# Designing a nanobody against a Bacteroidota protein

The target is a nucleotide modification associated domain-containing protein from Bacteroidota.

Target sequence: MTDKTLAQYRQIMVTCRQLFDQKNKDYGTSWRILRLPSITDQIYIKAQRIRTIQDKGSQMVGDDIASEFIGIINYSLMALIQIQLRNDTRLEIPLREVTEYYQKHSEVSQQLLSHKNHDYGEAWRVMRITSITDIILMKLLRIKRIEDNQGKTLVSEGIDAGYKDMINYSVFALILMMEQNQNQVNNQANNHEQNHERKNQKIEKL

Starting nanobody, numbered sequentially along its chain: QVQLQESGGGLVQPGGSLRLSCAASGTIANMFLMGWYRQAPGKERELVASIFSDGSTNYAESVEGRFTISRDNVKNTLYLQMNSLKPEDTAMYYCRDFIFNSWGQGTQVTVSS

A model of the two together, with the target as the first chain:
């Protein structure tokens, strides 16, 4: 993983953790009541909302996509914590303890990305953000099918891999959103009457 | 929870300028994605400008080239510099933190001859 990508990844995860910590301070760990299918459904709703916003192609609502990706990251981390604590019956957990679980799962997800980047480089940087959204939806549909078939699934480990992938794809999308906006600022001209650079209005084209 | 307070609105003639401020307090959020919205009477609230924590920005077409969004990370303050104001810019202006989904109470901008 490049130093730039690692810094971007860490900054995004700091933001995600700040929101998670704030909600835990406000509401306690009430999310402990959620079964994994309920968490999967919340992530699915957020991913569908991202797709709906992308289909509109409007800058007016395009920035709401960022908050939805942050939500996907945090719900995926909550799912990983729930898997870890499957035999723990506590609904209220000390916030320091929850923060440690969150941080550990966040680090594991980052290490998974570093391992893949070593093998494949940063191929995700040429992906469309809409394609990232579709991949997240595909992973969710697979997880939902496994959950609907119920009972003990051999893919409980596969389900947690799915959550880690959705964390990393959501981070990729956020990095691409920031870089796309930065490129638009650097490219001041359209290739129109004034021959401005060809890359302005990136949000309108999504 | 993030608390947002806008200021700097007022009455100004067409062609004039105003600078809006939004002070963020109550949490240690790094203001990852912030924006200014506006709502004219009888119209929907619309995004005017947004800024990511890395300084990258977006503007509505109606204000591009006239408005500048900026931030001061030391003061946790968001700004909107509004130049070449038009009567169509008359609205209540709101500051938003997209991540915490927090809104300020708004500040009125009136552009009238």
């Amino acid at each position: 993983m490049t130093d730039k990508t690692l810094a971007q990844y860490r900054q995004i995860m700091v933001t995600c953790r700040q929101l998670f910590d704030q909600k835990n301070k406000d509401y306690g760990t009430s999310w402990r009541i959620l079964r994994l299918p309920s968490i999967t459904d919340q992530i699915y709703i957020k991913a569908q909302r991202i797709r709906t916003i992308q289909d509109k192609g409007s800058q007016m609502v395009g920035d709401d996509i960022a908050s939805e990706f942050i939500g996907i990251i945090n719900y995926s981390l909550m799912a990983l914590i729930q898997i870890q604590l499957r035999n723990d019956t506590r609904l209220e957990i000390p916030l320091r303890e929850v923060t440690e679980y969150y941080q550990k799962h966040s680090e594991v997800s980052q290490q998974l990305l570093s391992h893949k980047n070593h093998d494949y480089g940063e191929a995700w940087r040429v992906m469309r953000i809409t394609s990232i959204t579709d991949i997240i939806l595909m992973k969710l549909l697979r997880i939902k099918r496994i959950e609907d078939n119920q009972g003990k699934t051999l893919v409980s480990e596969g389900i947690d891999a799915g959550y880690k992938d959705m964390i990393n794809y959501s981070v990729f999308a956020l990095i691409l959103m920031m870089e796309q906006n930065q490129n638009q600022v650097n490219n001041q001209a359209n290739n129109h009457e004034q021959n401005h650079e060809r890359k302005n209005q990136k949000i309108e084209k999504l | 929870q993030v608390q947002l307070q806008e200021s700097g609105g007022g009455l100004v003639q067409p062609g004039g300028s105003l600078r809006l401020s939004c002070a963020a307090s109550g949490t240690i959020a790094n203001m990852f994605l912030m924006g200014w919205y506006r709502q004219a009477p009888g119209k929907e609230r619309e995004l005017v400008a947004s800024i990511f924590s890395d300084g990258s920005t977006n503007y509505a077409e109606s204000v591009e080239g006239r408005f500048t969004i900026s931030r001061d990370n030391v003061k946790n303050t968001l700004y909107l510099q509004m130049n070449s104001l038009k009567p169509e810019d008359t609205a209540m202006y709101y500051c938003r933190d997209f991540i915490f989904n927090s809104w300020g109470q708004g500040t009125q901008v009136t552009v009238s001859s």

All structures and shifts in binding described here are computational predictions, and none has been checked by experiment.

## Step 1

Is L33F+N58R deleterious to binding of the target?

Yes, it is predicted to be severely so. In the starting binder, L33 in CDR1 rests against target D63, while N58 in CDR2 touches target Q59 and hydrogen-bonds to target N181. The variant cannot be placed reliably, so its contacts cannot show which change is responsible. The starting design remains the template, the best design so far and the basis for the next step.

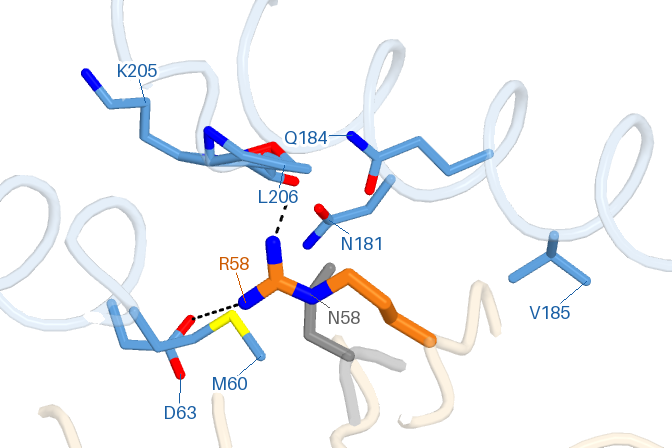
N58R near target M60, D63 and N181, with the old side chain gray, the new one orange and target residues blue. Only one of the repeated predictions is pictured each time, with dashes for its possible hydrogen bonds; a bond that most other predictions lack is treated as absent in the text.

## Step 2

Quick sanity check on N58R+F100I: gain, loss, or wash?

A predicted gain. Binder R58 forms a salt bridge with target D63 and a hydrogen bond to the backbone of target Q59. In CDR3, F100 lies against target L19 and Q22, whereas I100 only grazes L19, and neighbouring I99 trades target T15 and L19 for A66. The new charge pair plausibly outweighs the lost packing, though neither change is tested alone. Both enter the template.

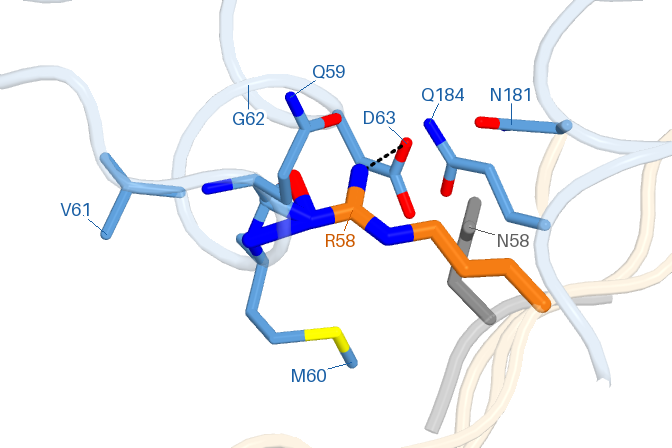
N58R with target Q59, D63 and N181.

## Step 3

Does the T57I+R58Q variant still hold onto the target as well as before?

No, it is predicted to hold on less well. Binder position 57 in CDR2 only skims the target with either side chain. Q58 leans on target M60 but gives up arginine's bonds to target D63 and Q59, making the lost charge the likelier cause. The template stays.

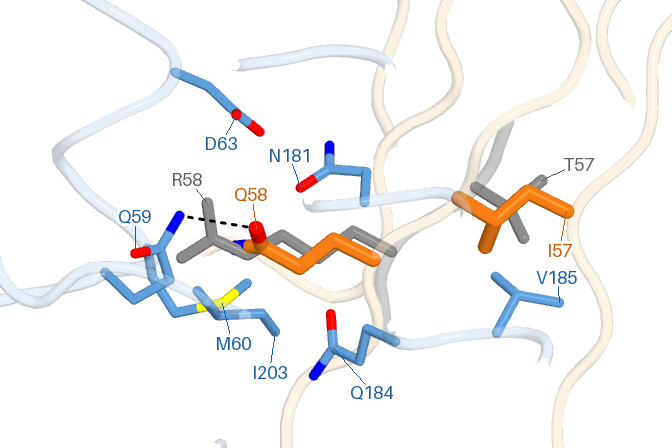
T57I+R58Q with target Q59, M60, D63, N181 and V185.

## Step 4

Is the F32G+I100F variant a weaker or stronger partner for the target?

Far weaker, the prediction suggests, and no dependable complex emerges. The template's F32 in CDR1 nestles among target I12, T15, I70 and M178, and glycine has no side chain to fill that largely hydrophobic patch. Since I100F merely restores the starting residue, suspicion falls mainly on F32G. Neither change is kept.

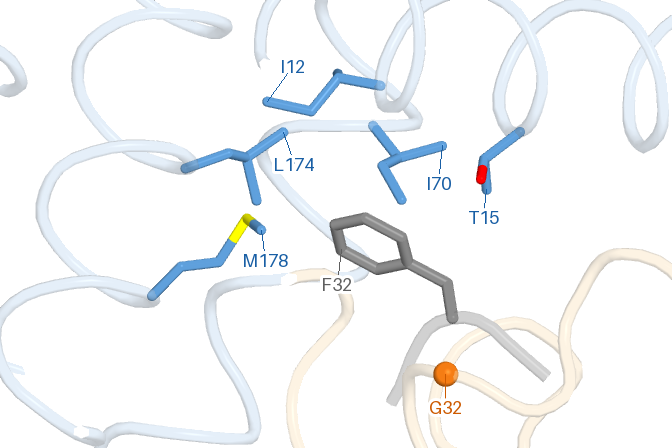
F32G, laid onto the template's pose, with target I12, T15, I70 and M178.

## Step 5

If S53M+S56T were made, would binding to the target suffer?

Yes, binding is expected to suffer. In the binder's CDR2, S53 hydrogen-bonds to target Q11 and S56 to the backbone of target M178. M53 and T56 instead simply rest against target Q11 and N181, respectively. Lost hydrogen bonding may outweigh gains elsewhere, such as binder F32 reaching target L174, but the two changes cannot be separated. The template stands.

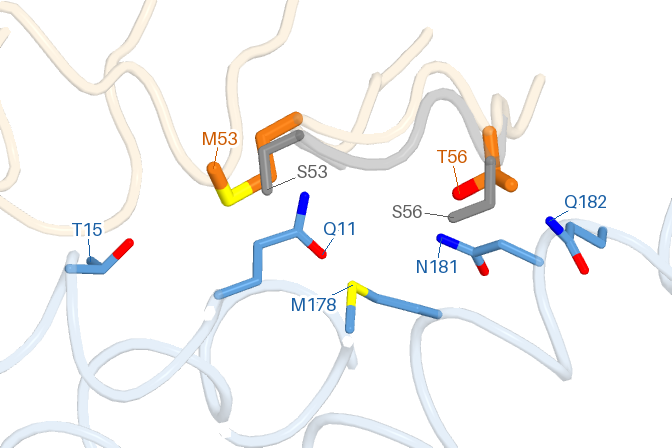
S53M+S56T with target Q11, M178 and N181.

## Step 6

Would F52N+R58I hurt the binder's grip on the target?

Yes, it would greatly weaken predicted binding, leaving no trustworthy bound structure. In the template's CDR2, F52 covers target M177 and M178 while R58 pairs with target D63. Removing both the aromatic ring and the charge probably deprives this loop of its main supports. Both changes are dropped.

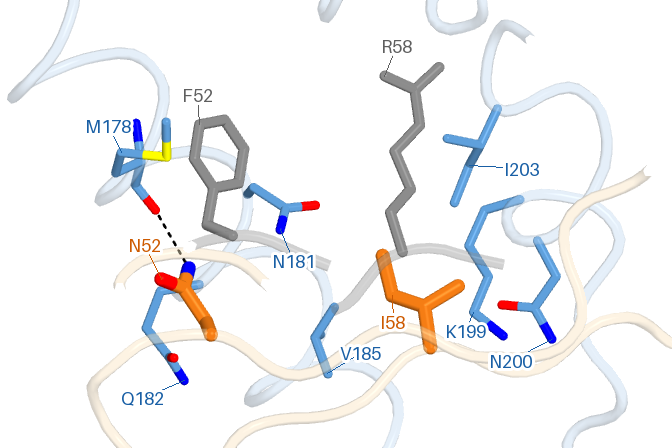
F52N+R58I with target M178, N181 and Q182.

## Step 7

Is N30Q+L33I detrimental to binding?

Yes, strongly so in the prediction. In the binder's CDR1, N30 hydrogen-bonds to target T15, whereas the longer Q30 merely brushes target Q18. I33 touches target D63 just as L33 does, and binder R58 stops resting on target N181. These modest differences do not readily explain so large a loss. The template is unchanged.

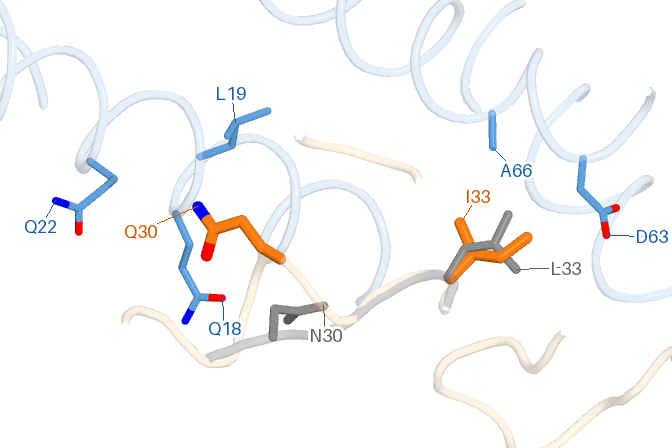
N30Q+L33I, with the old binder laid onto the new pose, near target Q18, Q22 and D63.

## Step 8

What does R96E bring: gain, loss, or wash?

A large predicted loss. Binder R96 in CDR3 forms a salt bridge with target D64, and the E96 variant finds no convincing placement. This lone change sets a negative charge where a positive one faces an aspartate, so repulsion probably replaces attraction. The template keeps R96.

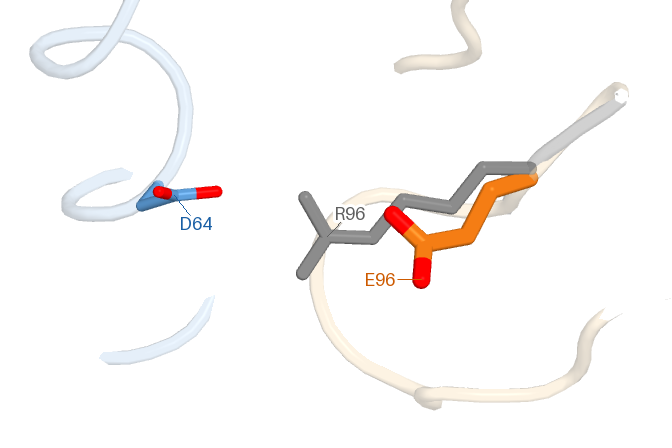
R96E, laid onto the template's pose, with target D64.

## Step 9

Does the S53I variant hold the target as well as the template does?

Yes, and it is predicted to hold even better. Binder position 53 exchanges a hydrogen bond to target Q11 for packing against the same residue. Isoleucine may bury more of the glutamine's surface, while serine's bond may be worth little in competition with water. S53I joins the template.

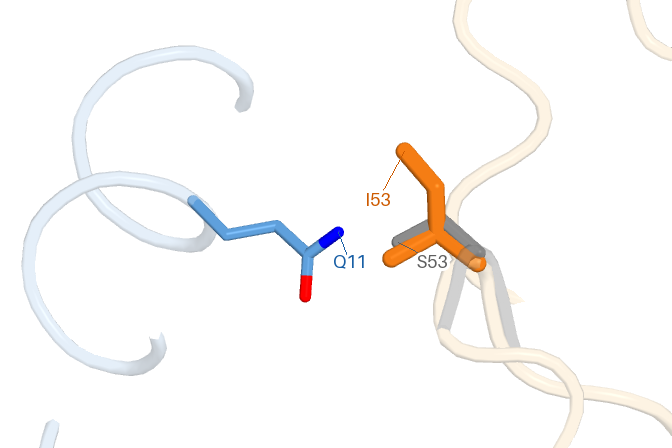
S53I beside target Q11.

## Step 10

Does S56G+R58K make a weaker or stronger partner?

Apparently neither, as computed binding is about the same. Binder G56 loses serine's hydrogen bond to the backbone of target M178. K58 lacks arginine's hydrogen bonds to target Q59 and N181 but preserves the salt bridge with target D63, suggesting that the charge matters more than those bonds. With no gain, the template keeps S56 and R58.

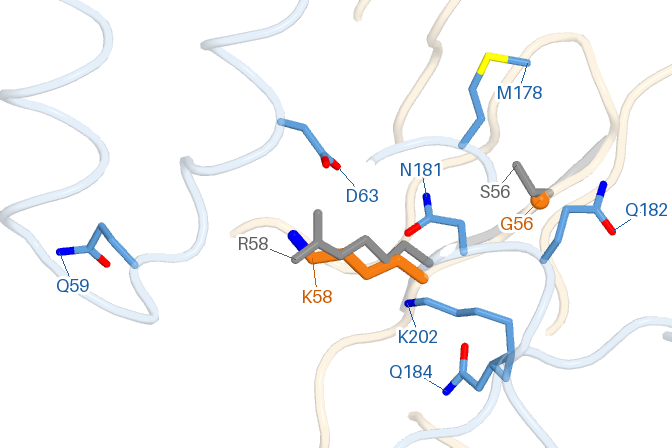
S56G+R58K with target Q59, D63, M178 and N181.

## Step 11

If I53Y+I99P were made, would binding suffer?

Yes, predicted binding would suffer badly, with no reliable complex to inspect. The template's I53 touches target Q11, and its I99 in CDR3 sits against target A66, S67 and I70. Proline could distort CDR3 and remove that packing, or tyrosine could be too bulky at position 53. Neither is carried forward.

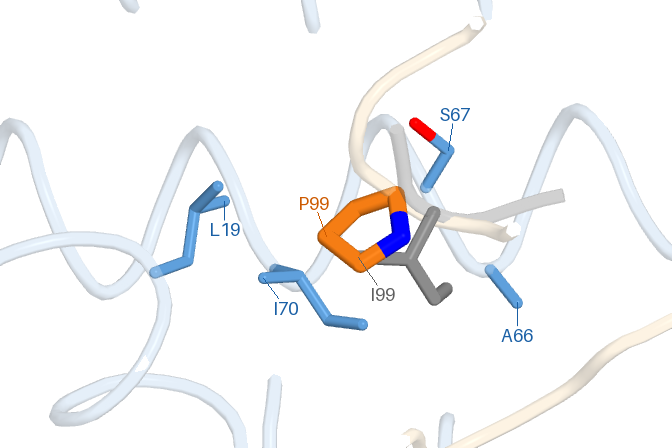
I99P with target L19, A66, S67 and I70.

## Step 12

Would D54N+F98L loosen the binder's grip?

No, it is predicted to tighten it. In CDR2, N54 retains aspartate's contact with target M178 and adds a hydrogen bond to its backbone. In CDR3, L98 meets target D63 as F98 does, while binder Q1 gains a hydrogen bond to target D26. Unlike a carboxylate, an amide can donate to a backbone carbonyl, which may help, although F98L could also contribute. Both changes enter the template.

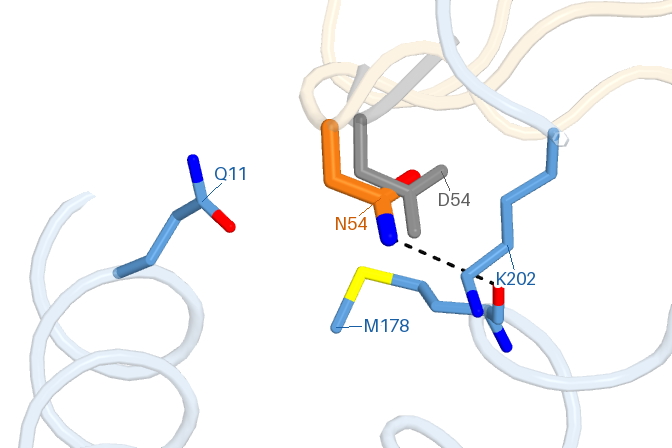
D54N with target Q11, M178 and K202.

## Step 13

Is N54A deleterious to binding?

Yes, according to the prediction. Binder N54 both rests on target M178 and bonds to its backbone, whereas A54 scarcely reaches target Q11 and M178. The bond from binder Q1 to target D26 also disappears. This single change supports a useful role for the asparagine side chain, which stays in the template.

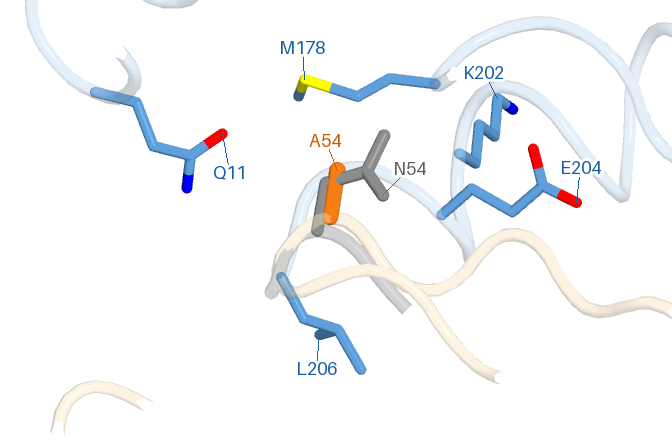
N54A with target Q11, M178 and K202.

## Step 14

A quick check on I53N+S56G: gain, loss, or wash?

A computed loss. Binder N53 makes only glancing contact with target Q11 and M178, replacing isoleucine's closer fit against Q11. G56 again forfeits the bond to the backbone of target M178. Because S56G is tolerated alongside R58K in step 10, reduced packing at position 53 is the likelier cause. The template stays.

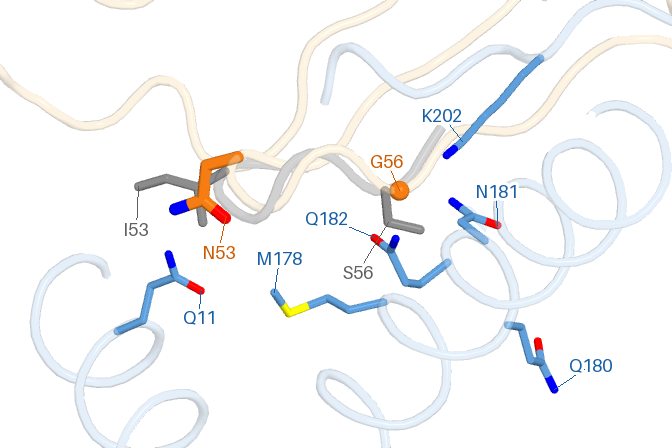
I53N+S56G with target Q11, M178 and N181.

## Step 15

Does the F52Y+R58Y variant still hold on as well as before?

No, its modelled hold is far weaker. The binder shifts on the target, with Y52 contacting target M178 and N181 rather than M177 and M178. Y58 lies against target Q59 and cannot form the salt bridge with target D63. The lost charge, the added hydroxyl at position 52, or both may be responsible. Neither change is kept.

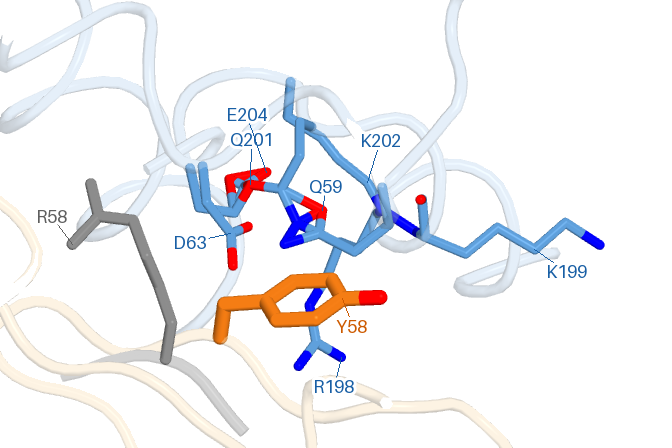
R58Y with target Q59, D63 and K202.

## Step 16

Is F52N+L98Y a weaker or stronger partner for the target?

Much weaker, it appears from the prediction. Binder N52 hardly meets target M178 and N181, losing phenylalanine's cover of the methionines, while Y98 still touches target D63. The binder moves, gaining hydrogen bonds to target Q11 and Q182 but losing other contacts, including that of its N54 with target M178. As in step 6, the missing ring is a plausible but unisolated cause. The template stands.

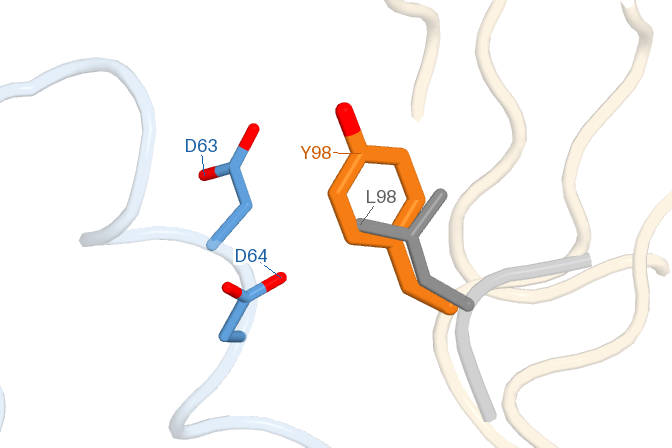
L98Y with target D63 and D64.

## Step 17

Would F32S+T57Y hurt the binder's grip on the target?

Yes, it would sharply weaken predicted binding. Binder S32 only grazes target T15, vacating the patch that F32 fills. T57 has no consistent contact, and Y57 just skims target V185 and K205. The binder repositions, and its I28 and I53 leave target Q22 and Q11, respectively. Together with step 4, this points to the loss of F32. Both changes are dropped.

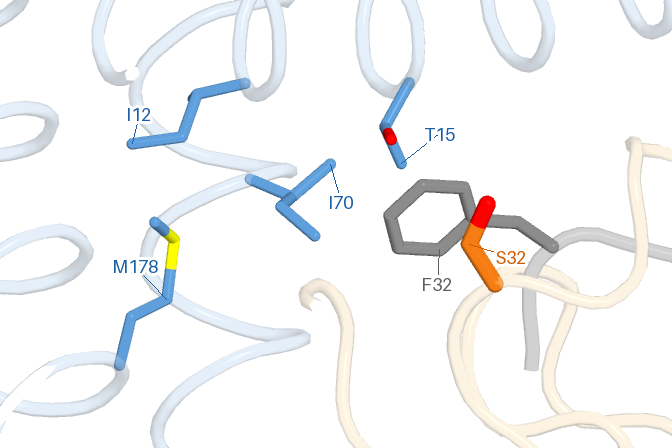
F32S with target I12, T15, I70 and M178.

## What this target wants from a binder

The best design carries S53I+D54N+N58R+F98L+F100I. It is predicted to bind far better than the starting nanobody, and its interface is modelled with confidence.

Final sequence: QVQLQESGGGLVQPGGSLRLSCAASGTIANMFLMGWYRQAPGKERELVASIFINGSTRYAESVEGRFTISRDNVKNTLYLQMNSLKPEDTAMYYCRDLIINSWGQGTQVTVSS

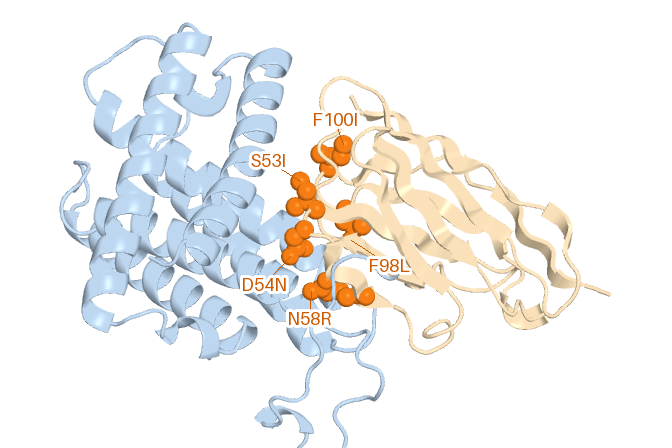
The whole final complex, with the target pale blue, the binder pale orange and side chains that differ from the start as orange spheres.

The predictions favor positive charges facing the target's adjacent aspartates: binder R96 for target D64, and arginine or lysine at binder position 58 for target D63. They also favor hydrophobic cover for the target's helices, with binder F32 on target I12, T15, I70 and M178, binder F52 on target M177 and M178, and binder I99 on target A66, S67 and I70. Apart from R96, the evidence for these positions comes from paired changes.

Around that core, single changes favor isoleucine over serine at binder position 53, against target Q11, and asparagine over alanine at 54, bonding to the backbone of target M178. Binder positions 98 and 100 do not appear to need aromatic rings.

The predictions argue against reversing the binder's charge at 96, neutralizing 58, or placing small or polar residues at 32 and 52. Proline at 99 and the seemingly conservative pair N30Q+L33I also warrant caution.